The binder covers a patch on the haloacid dehalogenase-like hydrolase from Brevibacterium where a β-strand lies beside a helix. The strand offers backbone groups for hydrogen bonding, while the helix and nearby loops present a mix of acidic, small and nonpolar residues. All the structures and binding outcomes described here come from computation, and none has been measured.

The target sequence is: MDALMLINVTDSQSQVLSKAIVAGGIVVEAFTGDREPRSVTDEDFDTLVVHSDVPDVFDGVDDLAPGLESMGVDRVIFVGDSADEAIDQTATAAIVLGFDAVIVTESSEHVQQAVESGAQVSTDVWLRM

The starting binder is a nanobody of 126 residues: EVQLVESGGGLVQPGGSLRLSCAASGRTLGLHLMAWYRQAPGKGRELVAGILGGSYTKYADSVKGRFTISRDNAKNTLYLQMNSLRPEDTAVYYCAAATEVYGSGGSYDESGFDYWGQGTLVTVSS

Computed backbone of the complex, before any changes:
């Protein structure tokens, strides 16, 4: 089962988010450091919002990986600015934790540690979600 | 809008059992952090048990081995099975759900829960 993780996305990448929600997918919106979440209404439990003090979201929110595993998640799809260190670090951690990882980006330039650890790069994986 | 409604409270003798239910209206809460809290007369609310995702659970030390939290996502319902009840378990029990999870050990801080039920009274008395 796939989970979509948006990291530090304040402007909805609305096609990806909307498709995941319509499909009944598992969606996590992660914010690192002192970044504030995107504005969401409290009536809308479509996504889980998490706050991490560190760039590695799985380290910063230590219940998240067990929580996702208990829902049957085995692949995480990462969306955000690939130059954000949180993308590379969190995707690397996902691989170490036993998830498959895909990063939505055109270039692996800023996500080399994740790719070397076994993460894949794609521009269109969310179309098949 | 999410609404939480507890049921299943009542009067029970020491050593007895009860099962509390919390029905969530409107939405599937299967990934979200949910918890049971209780408040005894003259005391603050305290965490009893919590669940994240399908089955990642935590318990207060005072209830470990006696209480079991579970959820049924098909029925959108949270449960608390309470066995070997003691007089000190007497309290109003509340169901809670969080829209946000904060890392650093504060996941079950009371202030992080956005939605609360009205509570159901459990009385354990001989």
């Amino acid at each position: 089962m796939d989970a979509l993780m948006l990291i530090n996305v304040t402007d909805s990448q609305s096609q990806v988010l909307s498709k995941a929600i319509v499909a009944g997918g598992i969606v996590v919106e992660a914010f690192t450091g002192d970044r504030e979440p995107r504005s969401v209404t409290d009536e809308d439990f479509d996504t889980l919002v998490v706050h991490s003090d560190v760039p590695d979201v799985f380290d910063g929110v230590d219940d998240l990986a067990p929580g996702l595993e208990s829902m049957g998640v085995d692949r995480v799809i990462f969306v955000g600015d690939s130059a954000d260190e949180a993308i590379d670090q969190t995707a690397t951690a996902a691989i170490v934790l036993g998830f498959d990882a895909v990063i939505v980006t055109e270039s692996s330039e800023h996500v080399q540690q994740a790719v070397e650890s076994g993460a894949q790069v794609s521009t269109d994986v969310w179309l098949r979600m | 809008e999410v609404q939480l409604v507890e049921s299943g409270g009542g009067l029970v003798q020491p050593g007895g059992s009860l099962r509390l239910s919390c029905a969530a209206s409107g939405r599937t809460l299967g990934l979200h952090l949910m918890a049971w809290y209780r408040q005894a007369p003259g005391k603050g609310r305290e965490l009893v048990a919590g669940i994240l995702g399908g089955s990642y659970t935590k318990y207060a030390d005072s209830v470990k081995g006696r209480f079991t939290i579970s959820r049924d996502n098909a029925k959108n319902t949270l449960y608390l099975q309470m066995n070997s009840l003691r007089p000190e378990d007497t309290a109003v029990y509340y169901c809670a759900a969080a829209t946000e999870v904060y890392g650093s050990g504060g996941s079950y801080d009371e202030s992080g829960f956005d939605y609360w039920g009205q509570g159901t009274l459990v009385t354990v008395s001989s």

Numbering runs sequentially along each chain and follows no antibody scheme. In the starting model, CDR3 pairs with the target strand, the backbone of binder T99, V101 and G103 hydrogen-bonding to that of target V49 and H51. CDR2 lies against the helix, where binder L52, Y56 and K58 converge on target D63. In CDR1, L31 rests on target I26 and L48. Each candidate is compared with the parent, meaning the best design so far, which at first is this starting nanobody.

If the binder takes on L52I, its engagement with the target will likely be impaired. In the parent, this CDR2 leucine sits against target D63 and G67, whereas isoleucine only grazes those residues and S70. The hydrogen bond from binder Y56 to target D63 also disappears. Moving the branch closer to the backbone probably spoils the fit against the helix, so leucine stays.

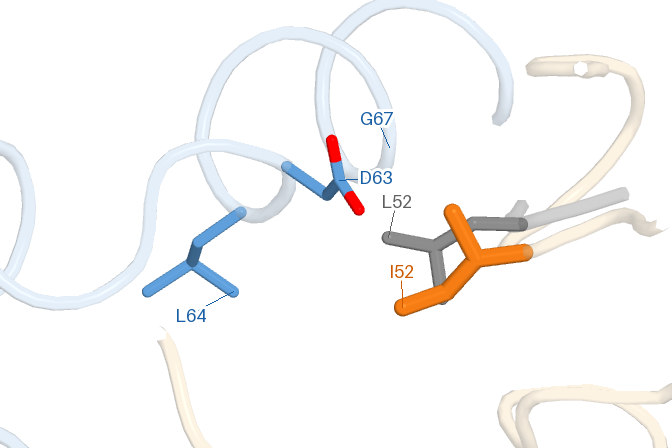
L52I beside target D63, L64 and G67, with the old side chain in gray, the new one in orange and target residues in blue. The close-ups each come from a single predicted structure, whose polar contacts are dashed; the text counts only contacts that most of the models share.

Should E100M be made, recognition of the target is expected to continue much as before. The CDR3 glutamate lies on target V49 and hydrogen-bonds to H51. Methionine keeps the V49 contact and trades the hydrogen bond for packing against target P37. Elsewhere, binder L52 takes over from L31 in touching target L48, binder Y56 reaches target G67, and binder S104 hydrogen-bonds to target D53. Gains and losses seem to cancel, and the change is not kept.

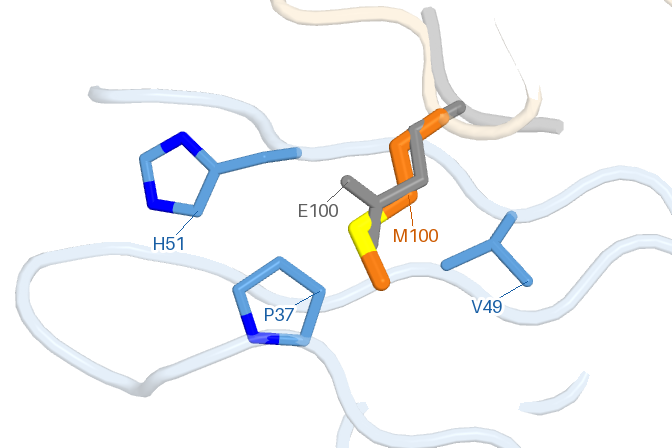
E100M with target P37, V49 and H51.

When R27S is introduced into the parent, predicted binding holds about steady. The CDR1 arginine forms a salt bridge with target D46, and serine makes no lasting contact. That bridge apparently contributes little, as is common for charge pairs exposed to water. With nothing gained, the parent keeps R27.

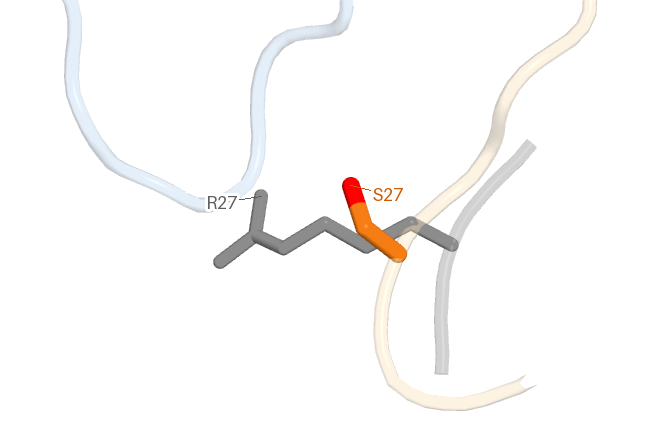
R27S, with the old binder superimposed on the new pose.

The K58A candidate is predicted to bind more weakly than the parent. Alanine removes the salt bridge between this CDR2 lysine and target D63, and the binder can no longer be placed reliably. Unlike the bridge from binder R27, this one appears to matter, perhaps because it secures an aspartate that other CDR2 residues also contact.

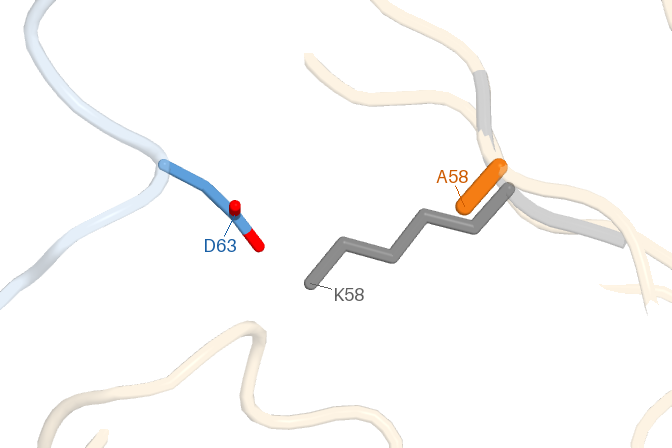
K58A with target D63.

G53S raises a flag for a predicted loss of affinity. Binder G53 just brushes target G67, S70 and M71, and with serine there the modelled complex becomes uncertain. Glycine may be needed to let CDR2 approach the helix so closely, or to allow a backbone turn that serine disfavors.

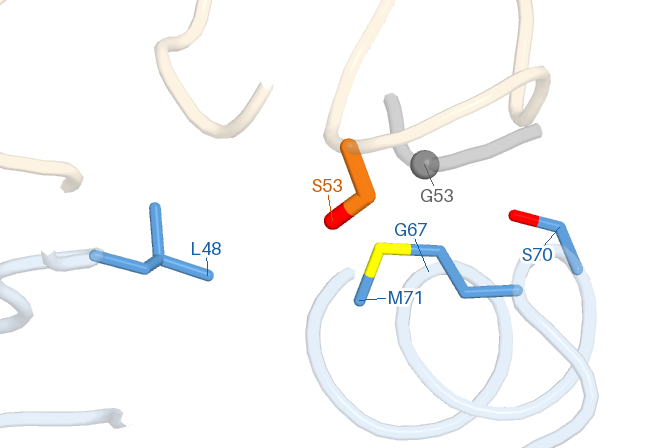
G53S among target L48, G67, S70 and M71.

V101H amounts to a large setback in predicted binding. The valine sits in the middle of the CDR3 stretch that pairs with target V49 and H51, and the histidine variant has no dependable pose. Although the pairing uses backbone atoms, a polar ring is probably hard to accommodate beside it. The starting design remains the parent.

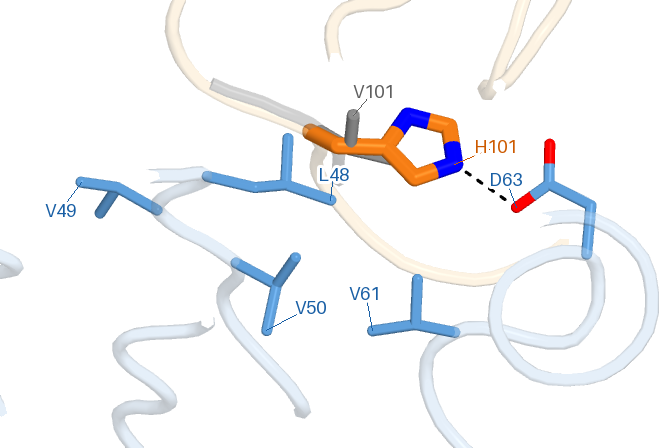
V101H with target L48, V49, V50, V61 and D63.

If the binder acquires Y108K, its hold on the target will likely weaken. This CDR3 tyrosine makes only glancing contact with target D63, while lysine forms a salt bridge to it. The contacts alone do not explain the loss. Binder K58 already pairs with that aspartate, so another lysine may add little, and the tyrosine may help support its own loop.

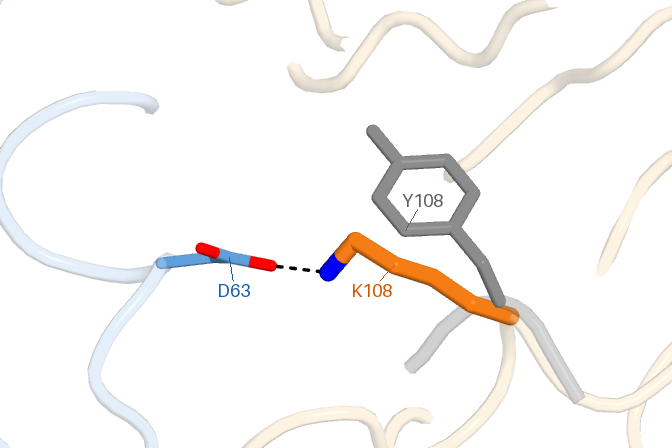
Y108K with target D63.

Should A98V be made, recognition is predicted to deteriorate. Binder A98, near the start of CDR3, has no persistent contact with the target, yet valine leaves the docking in doubt. The effect is presumably indirect, with the branched side chain disturbing the loop just before it pairs with the target strand.

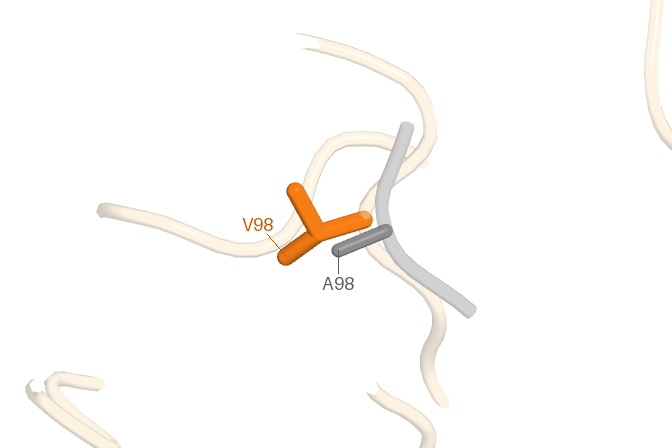
The A98V change in the binder.

When G103M enters the parent, modelled binding declines. The glycine makes a backbone hydrogen bond with target H51 at the end of the paired stretch. The methionine variant yields no trustworthy arrangement to inspect, but a long side chain could crowd the target or restrict the bend of CDR3. Glycine is retained.

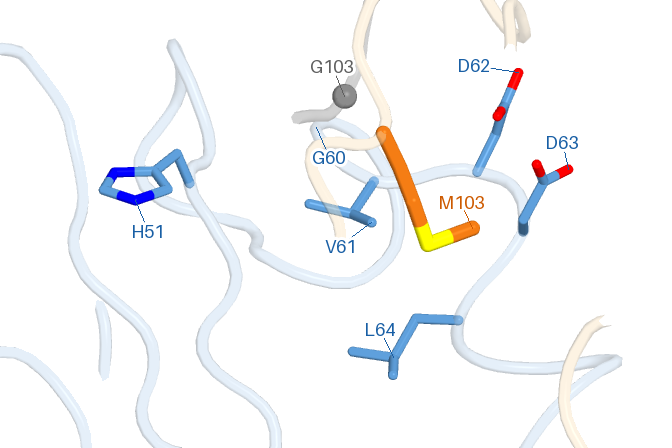
G103M laid onto the parent's pose, with target H51, G60, V61, D62, D63 and L64.

The V101I candidate is predicted to bind more strongly than the parent. Isoleucine preserves the backbone hydrogen bonds to target V49 and H51 and adds packing against target L48 and V61. Like valine, it is β-branched and well suited to a strand, and its extra carbon seems to fill nonpolar space that valine leaves open. Such surroundings would also account for the poor showing of histidine. V101I is carried forward in the new parent.

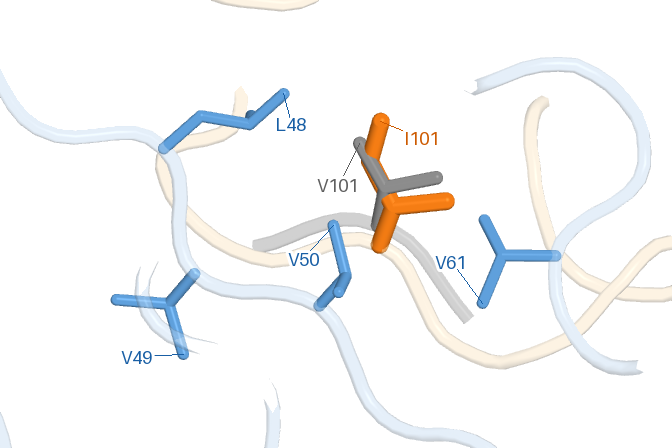
V101I with target L48, V49, V50 and V61.

Y102L is flagged for an expected drop in affinity. The CDR3 tyrosine lies against target H51, which leucine hardly reaches. Binder E100 gains contact with target P37, but binder L31 leaves target L48, and backbone hydrogen bonds are lost from binder S55 to target S70 and from binder T99 to target V49. The ring may help seat the whole binder, and it stays.

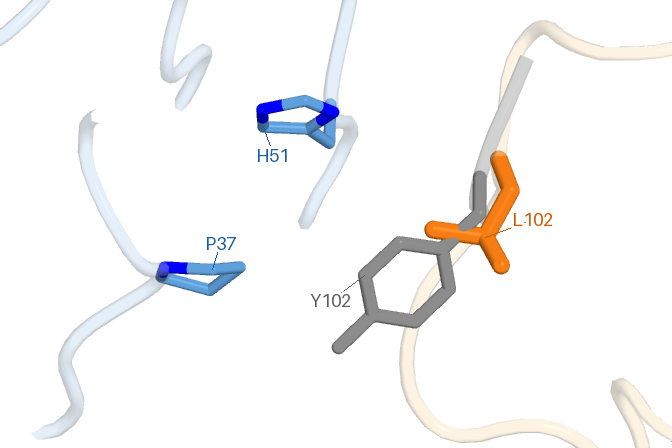
Y102L with target P37 and H51.

For Y56K, the computed result is a large setback. In the parent, this CDR2 tyrosine hydrogen-bonds to target D63 and covers both D63 and P66. Lysine might seem a natural partner for the aspartate, but no convincing complex emerges. A flexible charged chain probably cannot replace a flat ring lying against proline.

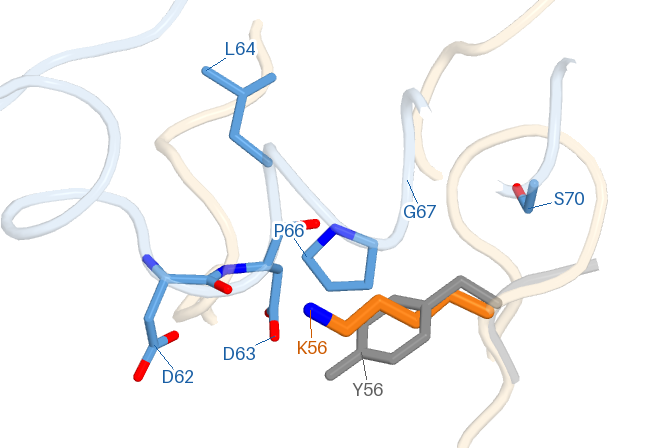
Y56K laid onto the parent's pose, with target D62, D63, L64, P66, G67 and S70.

If the binder takes on Y102E, engagement will likely suffer. Glutamate still lies against target H51, as tyrosine does, but it brings a negative charge close to target D53. Repulsion is a plausible cost. Since uncharged leucine also falls short here, loss of the aromatic ring may contribute as well.

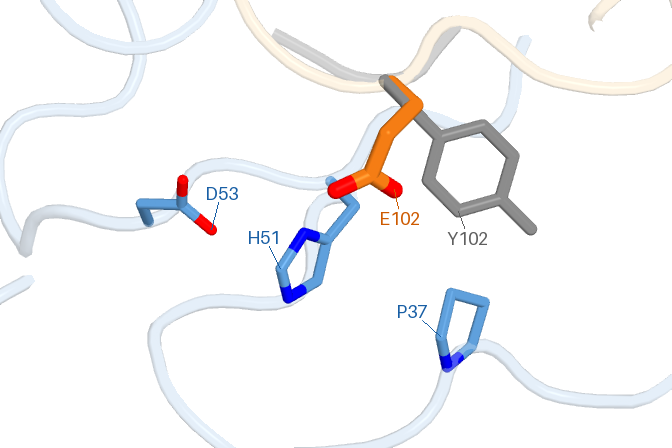
Y102E with target P37, H51 and D53.

Should L52Y be made, recognition is expected to deteriorate sharply. Leucine fits against target D63 and G67, whereas the tyrosine variant cannot be positioned with any certainty. The ring is probably too large for the space between CDR2 and the helix. Taken with the isoleucine result, this suggests a site sensitive to both size and shape.

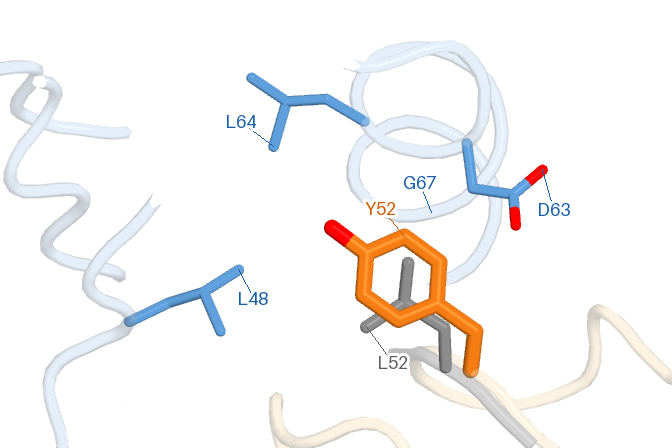
L52Y with target L48, D63, L64 and G67.

When I101Y is introduced into the parent, predicted binding falls steeply. Isoleucine combines strand pairing with packing against target L48 and V61, and tyrosine leaves the binding mode unresolved. As with histidine, a bulky ring with a polar group seems ill suited to a space that accepts compact aliphatic side chains. The parent keeps I101.

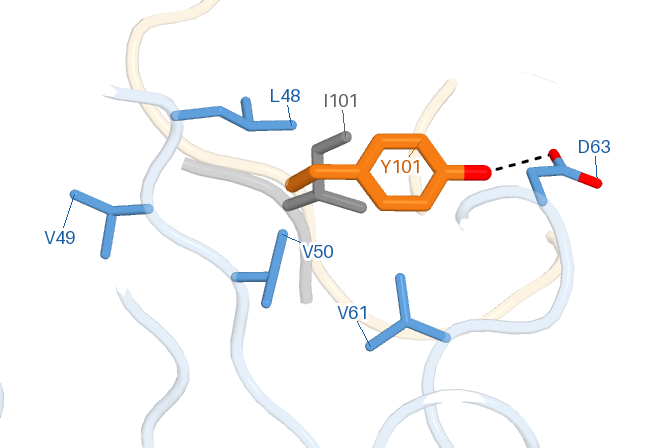
I101Y with target L48, V49, V50, V61 and D63.

The Y56Q candidate is computed to bind far more weakly than the parent. Glutamine still touches target D63 but loses the hydrogen bond to it and the packing on P66. The binder also appears to shift: its L31 now meets target G67 and L68, its L52 leaves target G67, and its H32 and S55 lose their hydrogen bonds to target T47 and S70, respectively. Together with the lysine result, this suggests that the tyrosine anchors the binder on the helix.

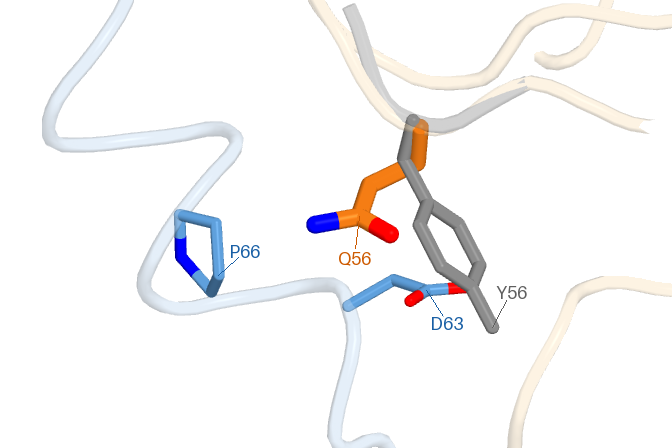
Y56Q with target D63 and P66, the old binder superimposed on the new pose.

L31I is flagged for a predicted gain in affinity. The CDR1 leucine contacts target I26 and L48, while isoleucine gives up I26 and settles against target D46, T47, L48 and M71. Binder Y56 also gains contact with target G67, although the backbone hydrogen bond from binder S55 to target S70 is lost. Isoleucine's shape seems to fit better between the start of the strand and the helix, even though the same swap is unfavorable at binder position 52. The change is kept.

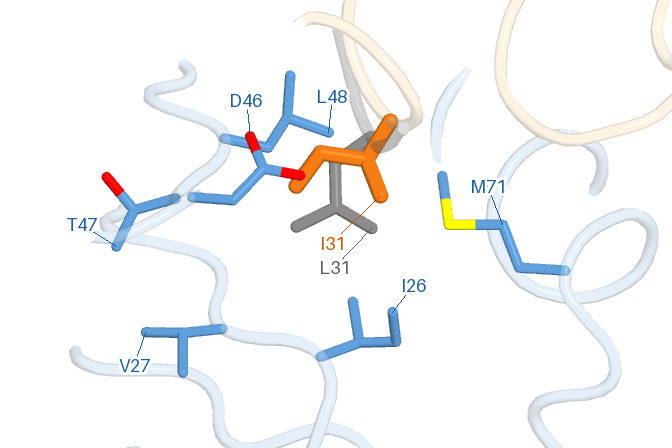
L31I with target I26, V27, D46, T47, L48 and M71.

The best design overall is L31I+V101I, which has a confidently modelled interface and is predicted to bind far better than the starting nanobody. Its sequence is: EVQLVESGGGLVQPGGSLRLSCAASGRTLGIHLMAWYRQAPGKGRELVAGILGGSYTKYADSVKGRFTISRDNAKNTLYLQMNSLRPEDTAVYYCAAATEIYGSGGSYDESGFDYWGQGTLVTVSS

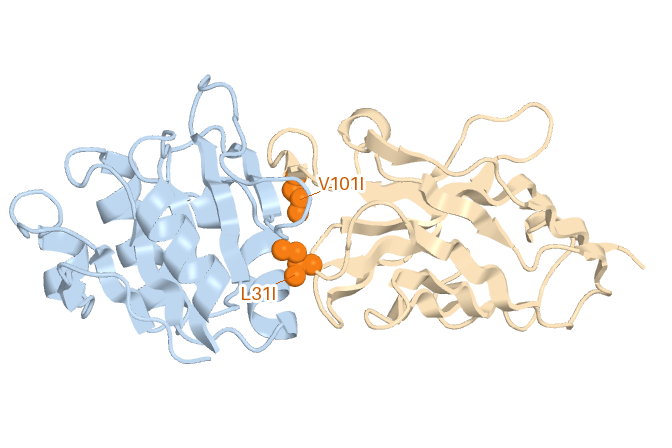
The final complex, with the target in pale blue, the binder in pale orange and the side chains changed by L31I+V101I as orange spheres.

The predictions favor a binder that pairs with the target strand while gripping the neighboring helix. Along the strand, binder T99, I101 and G103 supply backbone hydrogen bonds to target V49 and H51. Binder position 101 does best with a branched aliphatic side chain, isoleucine ahead of valine, and position 102 with tyrosine against target H51. In CDR1, isoleucine at 31 packs around target L48 and M71. On the helix, target D63 is the hub, and the binder is best served by leucine at 52, lysine at 58 and a tyrosine at 56 that also covers target P66.

Binder positions 27 and 100 look more forgiving, at least toward serine and methionine, respectively. The predictions argue most strongly against rings at binder positions 52 and 101 and against trading Y56 for a flexible polar side chain. They also disfavor enlarging binder G53, A98 or G103, placing an acid near target D53, and aiming another lysine at target D63 from binder position 108. The modelled gains come from small adjustments of nonpolar shape that leave the strand pairing intact.